# Fitting a nanobody to a TonB C-terminal domain

The site on this TonB C-terminal domain-containing protein offers few polar handles. It is built from prolines, aliphatic residues and a methionine, with one histidine and one lysine, so a binder must cover a mostly nonpolar surface without stranding its own polar groups.

Target: MHLIDRIQPNYPPIARAVGVQGQVILRAIISRQGTIANLQVVSGHPMLVKAAVDAVKQWRYRPYVLNGQPVEVETQITVNFLLSGG

Starting nanobody: QVQLQESGGGLVQPGGSLRLSCAASGDFSSIKLVGWYRQAPGHQRELVAVKLTTGFIHYTESVKGRFTISRDNARKMVYLQMNSLKPEDTAVYYCNASPNDDGGDEDDEDNYWGQGTQVTVSS

Modelled complex:
């Protein structure tokens, strides 16, 4: 996995306060330039979805090259929100 | 833009009940999260209850089973029914609303607050 820039999502304060945790699952196209395109929410708690989307839309990947040419790749992205004890 | 005004606070004996009301004006239909907070003298404001349009509801542990949050879209109202009141429930109660499911963040447009209504539980 050639993720170059990974912006950490900001844990929404109210989600932290009420103890909401879990995964946000997104589907995206990685463009020929390595940017996020066509970002769609597959699943996730309503309190977490926006934070995940706001972070992931800023992510950058190394372009995937097939037969000497950059190509678009569809991928599933999982963003975890965990409230650790520490 | 939404403006909020609480009412229904007052003095009540332990074990009593109160129903707080929060009247909204403006674009209430855009609001996805409603909530109640409270602040006692010398304490930080704390979350009491939150309700999303998706059906998610959370109560802080100390009020669970005694308080009920509800929302009436037609009347642009948010309510907090408070039963079995205790002296520890004494505080100023604030209505809160946000157009975001996550309650908003540091953006100025994320949170609307009322001015508060005093609840005092004492003999």
């Amino acid at each position: 996995m050639h993720l170059i820039d990974r912006i950490q999502p900001n844990y929404p304060p109210i989600a932290r306060a009420v103890g909401v945790q879990g995964q946000v699952i997104l589907r995206a196209i990685i463009s020929r330039q390595g940017t996020i395109a066509n970002l769609q929410v597959v699943s996730g708690h309503p309190m977490l979805v926006k934070a995940a989307v706001d972070a992931v839309k800023q992510w950058r990947y190394r372009p995937y090259v097939l037969n000497g040419q950059p190509v678009e790749v569809e991928t599933q992205i999982t963003v975890n929100f965990l409230l650790s004890g520490g | 833009q939404v403006q909020l005004q609480e009412s229904g606070g007052g003095l009540v004996q332990p074990g009593g009940s109160l129903r707080l009301s929060c009247a909204a004006s403006g674009d209430f239909s855009s609001i996805k999260l409603v909530g109640w907070y409270r602040q006692a003298p010398g304490h930080q404001r704390e979350l009491v209850a939150v309700k999303l349009t998706t059906g998610f509801i959370h109560y802080t542990e100390s009020v669970k089973g005694r308080f009920t949050i509800s929302r009436d879209n037609a009347r642009k109202m948010v309510y907090l029914q408070m039963n079995s009141l205790k002296p520890e429930d004494t505080a100023v109660y604030y209505c809160n609303a946000s157009p975001n499911d996550d309650g908003g963040d540091e953006d100025d447009e994320d949170n609307y607050w009322g001015q508060g209504t005093q609840v005092t539980v004492s003999s």

Numbering is sequential along each chain, not an antibody scheme. All structures here are models, and the effects on binding are predicted from them rather than measured.

The target presents P13, I14, V18, P46, M47 and K50 on helices, and P12, V20 and H45 on loops. The nanobody meets it with L33 in CDR1, V50, L52, T54, F56 and H58 in CDR2, and D101 and D102 in CDR3.

## G to I at position 104

We begin with G to I at position 104, and the predicted binder is far looser than the starting design. This CDR3 glycine has no stable target contact, and the variant has no reliable placement. The loop may need glycine's flexibility. We keep G104.

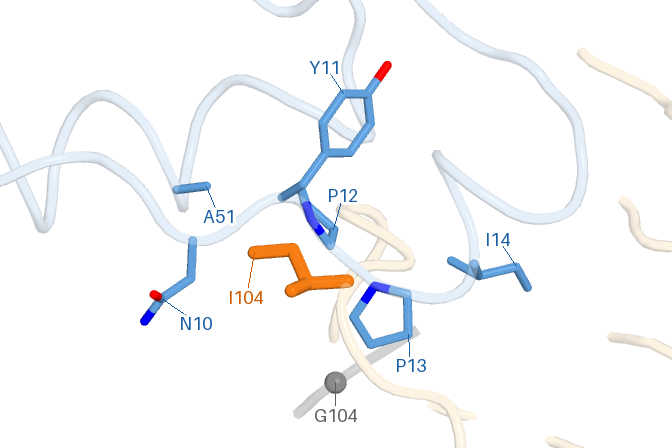
G to I at position 104, overlaid on the earlier pose near target P12, P13 and I14, with the old side chain gray, the new orange and target residues blue. Dashes in these pictures mark polar contacts in a single prediction; the text follows the consensus of the predictions, so the two can differ.

## G to L at position 103

Predicted affinity falls sharply with G to L at position 103. The glycine only grazes target I14. Leucine might seem a natural partner for it, but the model cannot place the variant with confidence.

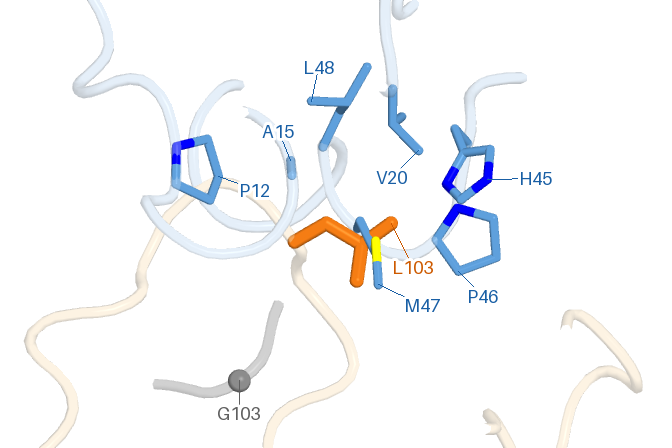
G to L at position 103, overlaid on the earlier pose near target P12, P46 and M47.

## D to A at position 101

Against the starting design, the variant with D to A at position 101 is predicted to bind tighter. Both side chains rest on target P46. A proline ring offers a carboxylate no hydrogen bond, so alanine probably keeps the contact at a lower cost in desolvation. A101 is carried forward.

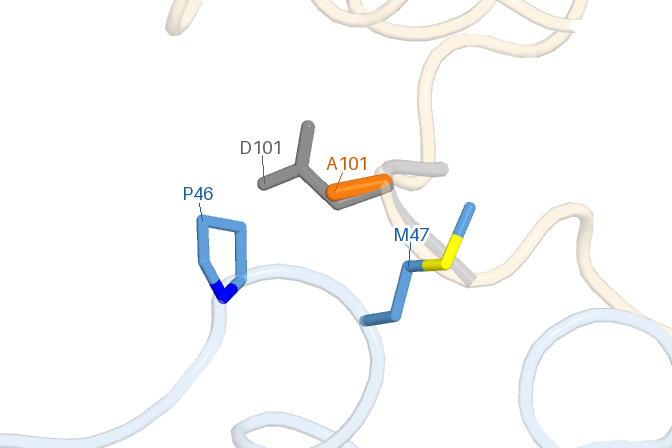
D to A at position 101, with target P46 and M47.

## H to V at position 58, D to V at position 102

Together, H to V at position 58 and D to V at position 102 greatly destabilize the modelled complex relative to the best design so far. H58 covers target V18, while D102 lies against P12 and M47. The double variant has no dependable pose, and either valine could be responsible.

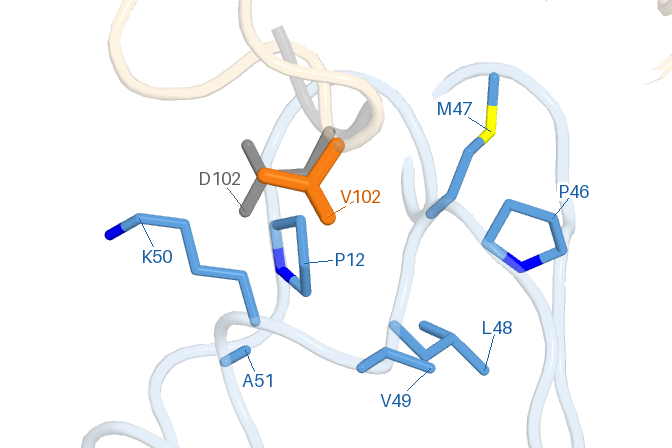
D to V at position 102, with target P12, M47 and K50.

## G to F at position 103

This round tests G to F at position 103, and the predicted binder is much looser. The glycine's light touch on target I14 gives way to an uncertain pose, perhaps because the loop cannot house a ring.

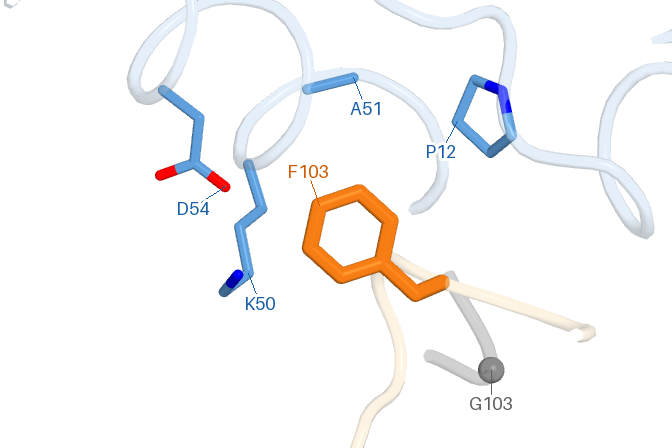
G to F at position 103, with target P12, K50 and A51.

## H to V at position 58, D to I at position 102

Predicted affinity is badly compromised by H to V at position 58 with D to I at position 102. Both replacements look suited to the nonpolar target residues involved, V18, P12 and M47, yet no convincing pose emerges. Their effects cannot be separated.

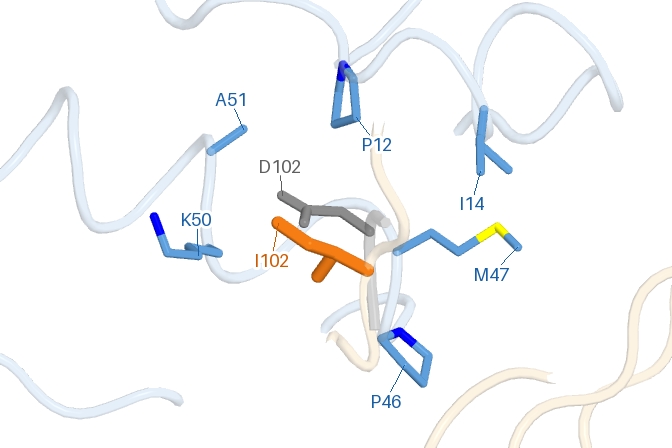
D to I at position 102, with target P12, I14, M47 and K50.

## D to E at position 102

With D to E at position 102, the variant is predicted to bind more weakly than the best design so far. Glutamate keeps target P12 and M47 and reaches K50 to form a salt bridge, but binder V50 loses target I14. An exposed ion pair may not repay disturbed packing, and D102 stays.

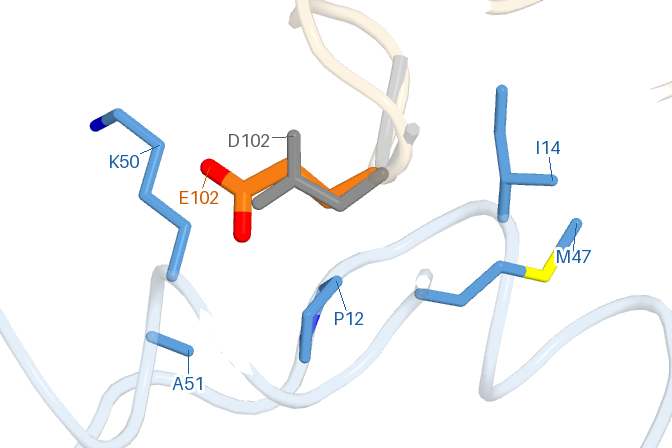
D to E at position 102, with target P12, M47 and K50.

## L to F at position 33

Changing L to F at position 33 stabilizes the modelled complex. In the best design so far, this CDR1 leucine only brushes target I14 and M47, whereas phenylalanine sits firmly on I14. Binder V50 loses both those residues, but the broad ring apparently more than compensates. F33 is carried forward.

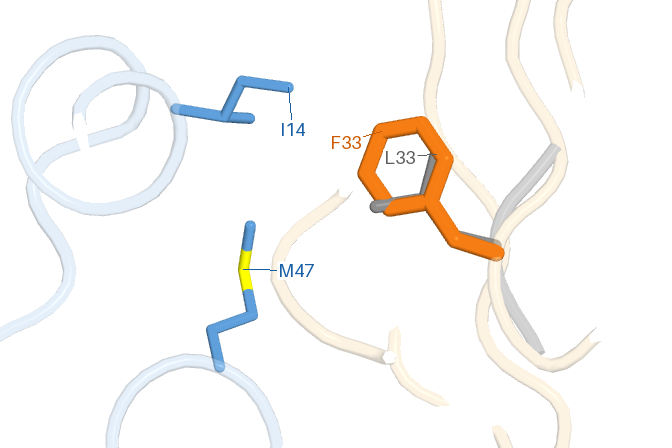
L to F at position 33, with target I14 and M47.

## F to L at position 56, H to Y at position 58

Next come F to L at position 56 and H to Y at position 58, giving a far looser predicted binder. F56 spans target V20, H45 and M47, with H58 beside it on V18. Changing both leaves the pose unresolved.

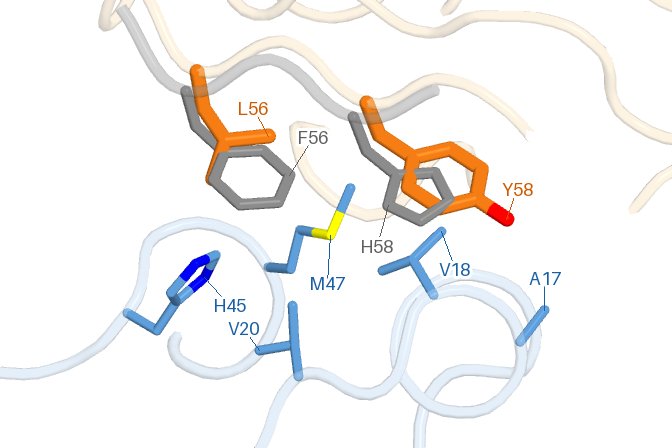
F to L at position 56 and H to Y at position 58, with target V18, V20, H45 and M47.

## F to Q at position 56

Predicted affinity drops with F to Q at position 56. Glutamine contacts target P46 in place of V20, H45 and M47, and binder D102 loses P12. A flexible amide seems a poor substitute for a flat nonpolar face, so F56 remains.

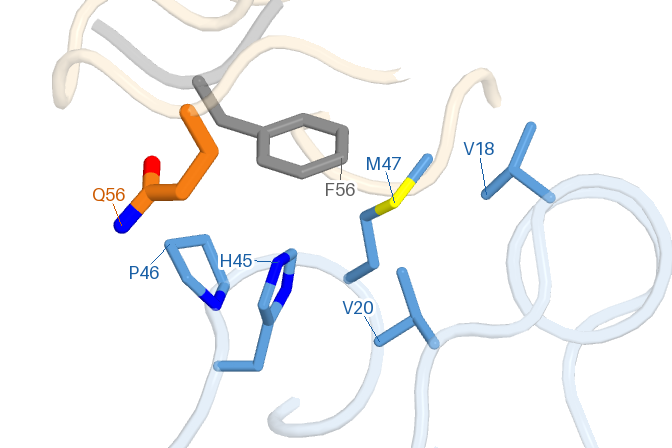
F to Q at position 56, with target V20, H45, P46 and M47.

## T to D at position 54, S to N at position 98

The variant with T to D at position 54 and S to N at position 98 is predicted to bind tighter than the best design so far. Position 54 stays on target P46, and position 98, in CDR3, has no lasting target contact before or after. Binder F33 gains M47, which may reflect a shift in how the loops sit. Neither substitution can be credited alone, and both are carried forward.

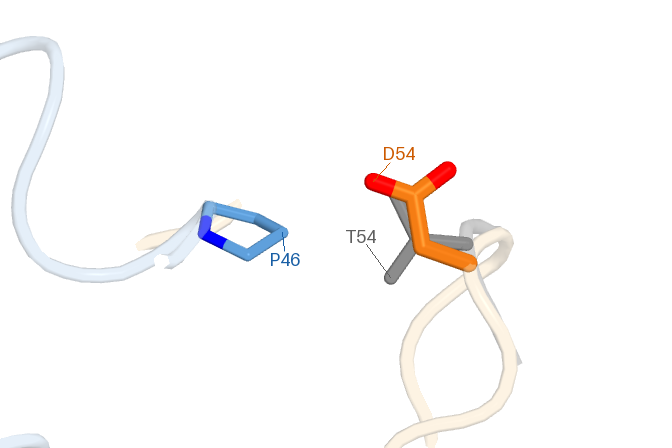
T to D at position 54, with target P46.

## D to I at position 54, D to Q at position 102

Combining D to I at position 54 with D to Q at position 102 destabilizes the modelled complex. Isoleucine retains target P46, and glutamine adds K50 to P12 and M47, but binder F33 loses M47. As with glutamate, a longer residue at 102 accompanies lost packing elsewhere, though here isoleucine may contribute.

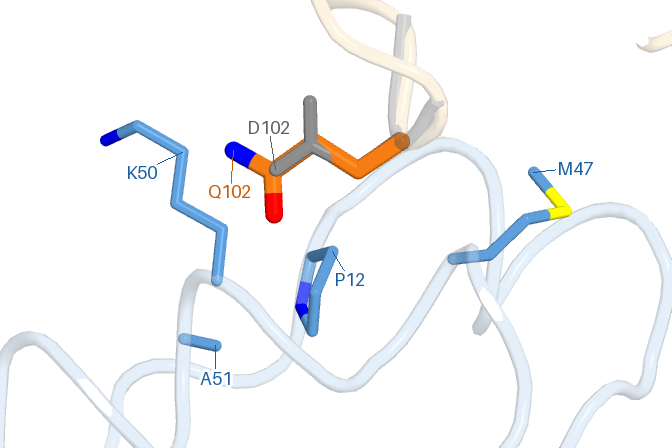
D to Q at position 102, with target P12, M47 and K50.

## F to L at position 56, H to Y at position 58

We now test F to L at position 56 and H to Y at position 58 with D54 and N98 present, and the predicted binder is far looser. Tyrosine keeps target V18, but leucine only skims V20, H45 and M47. Binder F33 also loses M47, and binder D54 loses P46. Leucine looks too small for the patch, although tyrosine could be displacing the loop.

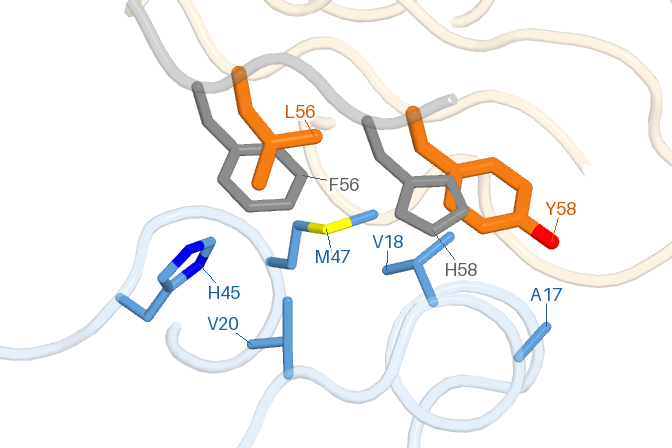
F to L at position 56 and H to Y at position 58, with target V18, V20, H45 and M47.

## G to K at position 103

Predicted affinity suffers greatly with G to K at position 103. The glycine's marginal contact with target I14 is replaced by no trustworthy pose. Lysine is flexible, but still adds bulk and restricts the backbone.

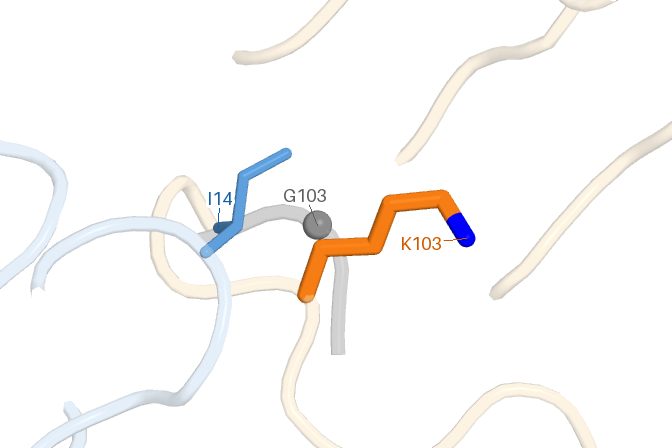
G to K at position 103, with target I14.

## L to W at position 52

Compared with the best design so far, L to W at position 52 gives much weaker predicted binding. Leucine fits against target P46 and M47, while the tryptophan variant cannot be placed reliably. The indole probably overfills this central position.

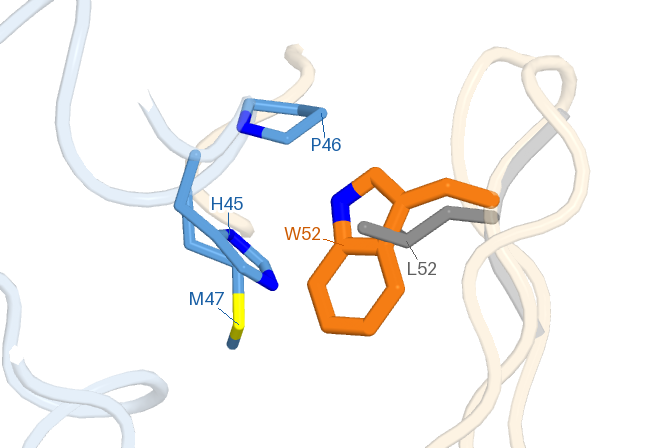
L to W at position 52, with target H45, P46 and M47.

## G to E at position 103

Changing G to E at position 103 strongly destabilizes the modelled complex. Once more, disturbing the glycine beside target I14 leaves the pose uncertain. Both charges and two hydrophobic residues behave alike, which points to space or backbone geometry.

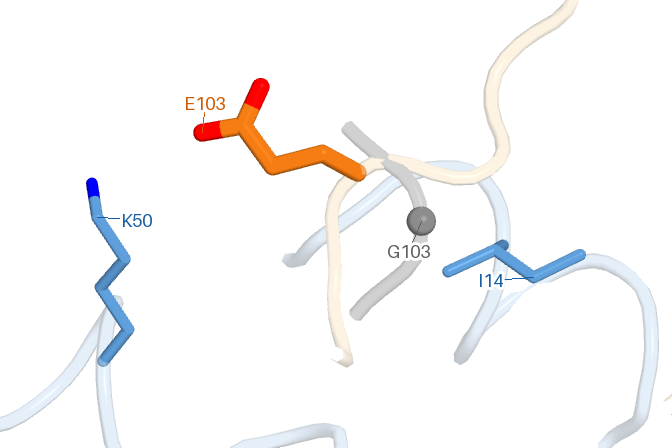
G to E at position 103, with target I14 and K50.

## H to V at position 58, G to M at position 103

This round pairs H to V at position 58 with G to M at position 103, and the predicted binder is far looser. The original residues cover target V18 and graze I14, respectively, but the variant has no settled pose. Losing G103 could suffice, so we learn little about valine.

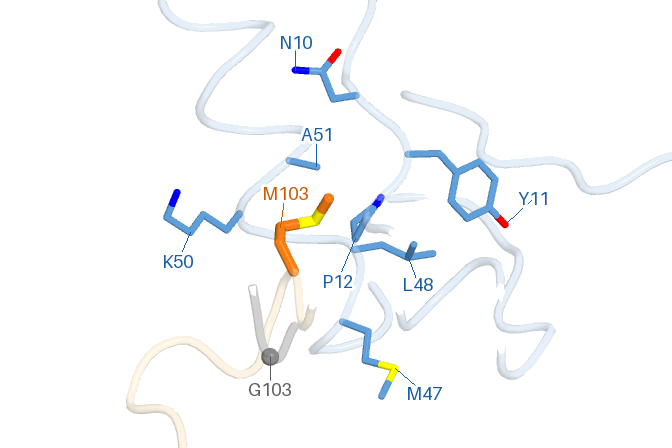
G to M at position 103, overlaid on the earlier pose near target P12, M47 and K50.

## F to H at position 56, D to Y at position 105

Predicted affinity declines with F to H at position 56 and D to Y at position 105. Tyrosine makes firm contact with target P13, which aspartate only brushed. Histidine keeps H45 and picks up P46 but gives up V20 and M47, and binder F33 loses M47 too. The smaller, more polar ring may be the cause, but the pair leaves that open. Neither is kept.

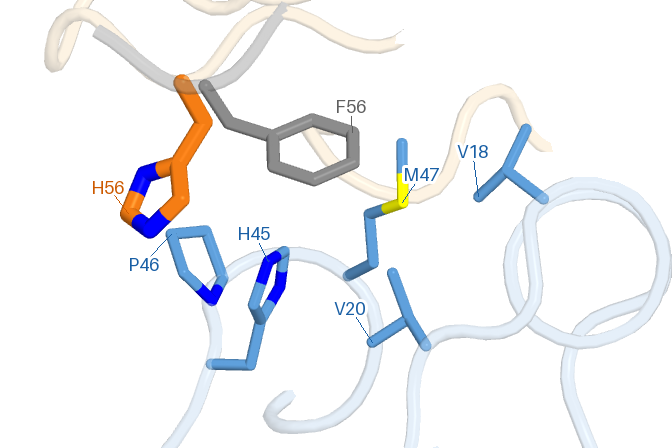
F to H at position 56, with target V20, H45, P46 and M47.

## What this target wants

The best design overall carries F33, D54, N98 and A101. It is predicted to bind far better than the start, with moderate confidence in its interface.

Final nanobody: QVQLQESGGGLVQPGGSLRLSCAASGDFSSIKFVGWYRQAPGHQRELVAVKLTDGFIHYTESVKGRFTISRDNARKMVYLQMNSLKPEDTAVYYCNANPNADGGDEDDEDNYWGQGTQVTVSS

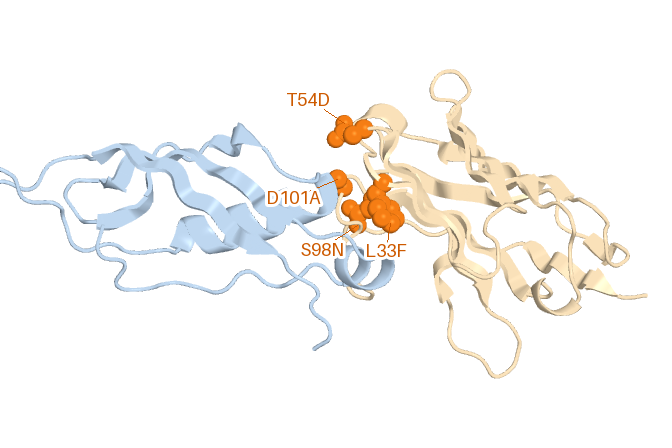
The final complex, target pale blue and binder pale orange, with side chains that differ from the start as orange spheres.

The predictions favor close nonpolar packing around target M47. Binder F33 covers I14 and M47, the medium-sized L52 fits P46 and M47, and the aromatic F56 spans V20, H45 and M47. Target P46 also takes the small, uncharged A101, along with binder D54, whose benefit is known only in combination with N98.

Around these, the short D102 lies on target P12 and M47, and binder N100 rests against K50. H58 covers V18 and is reasonable to retain, though it is never changed alone.

The models argue against replacing G103 or G104, putting tryptophan at 52, or using a smaller or more polar residue at 56. They also discourage lengthening residue 102 toward target K50, where even a new salt bridge comes with weaker predicted binding.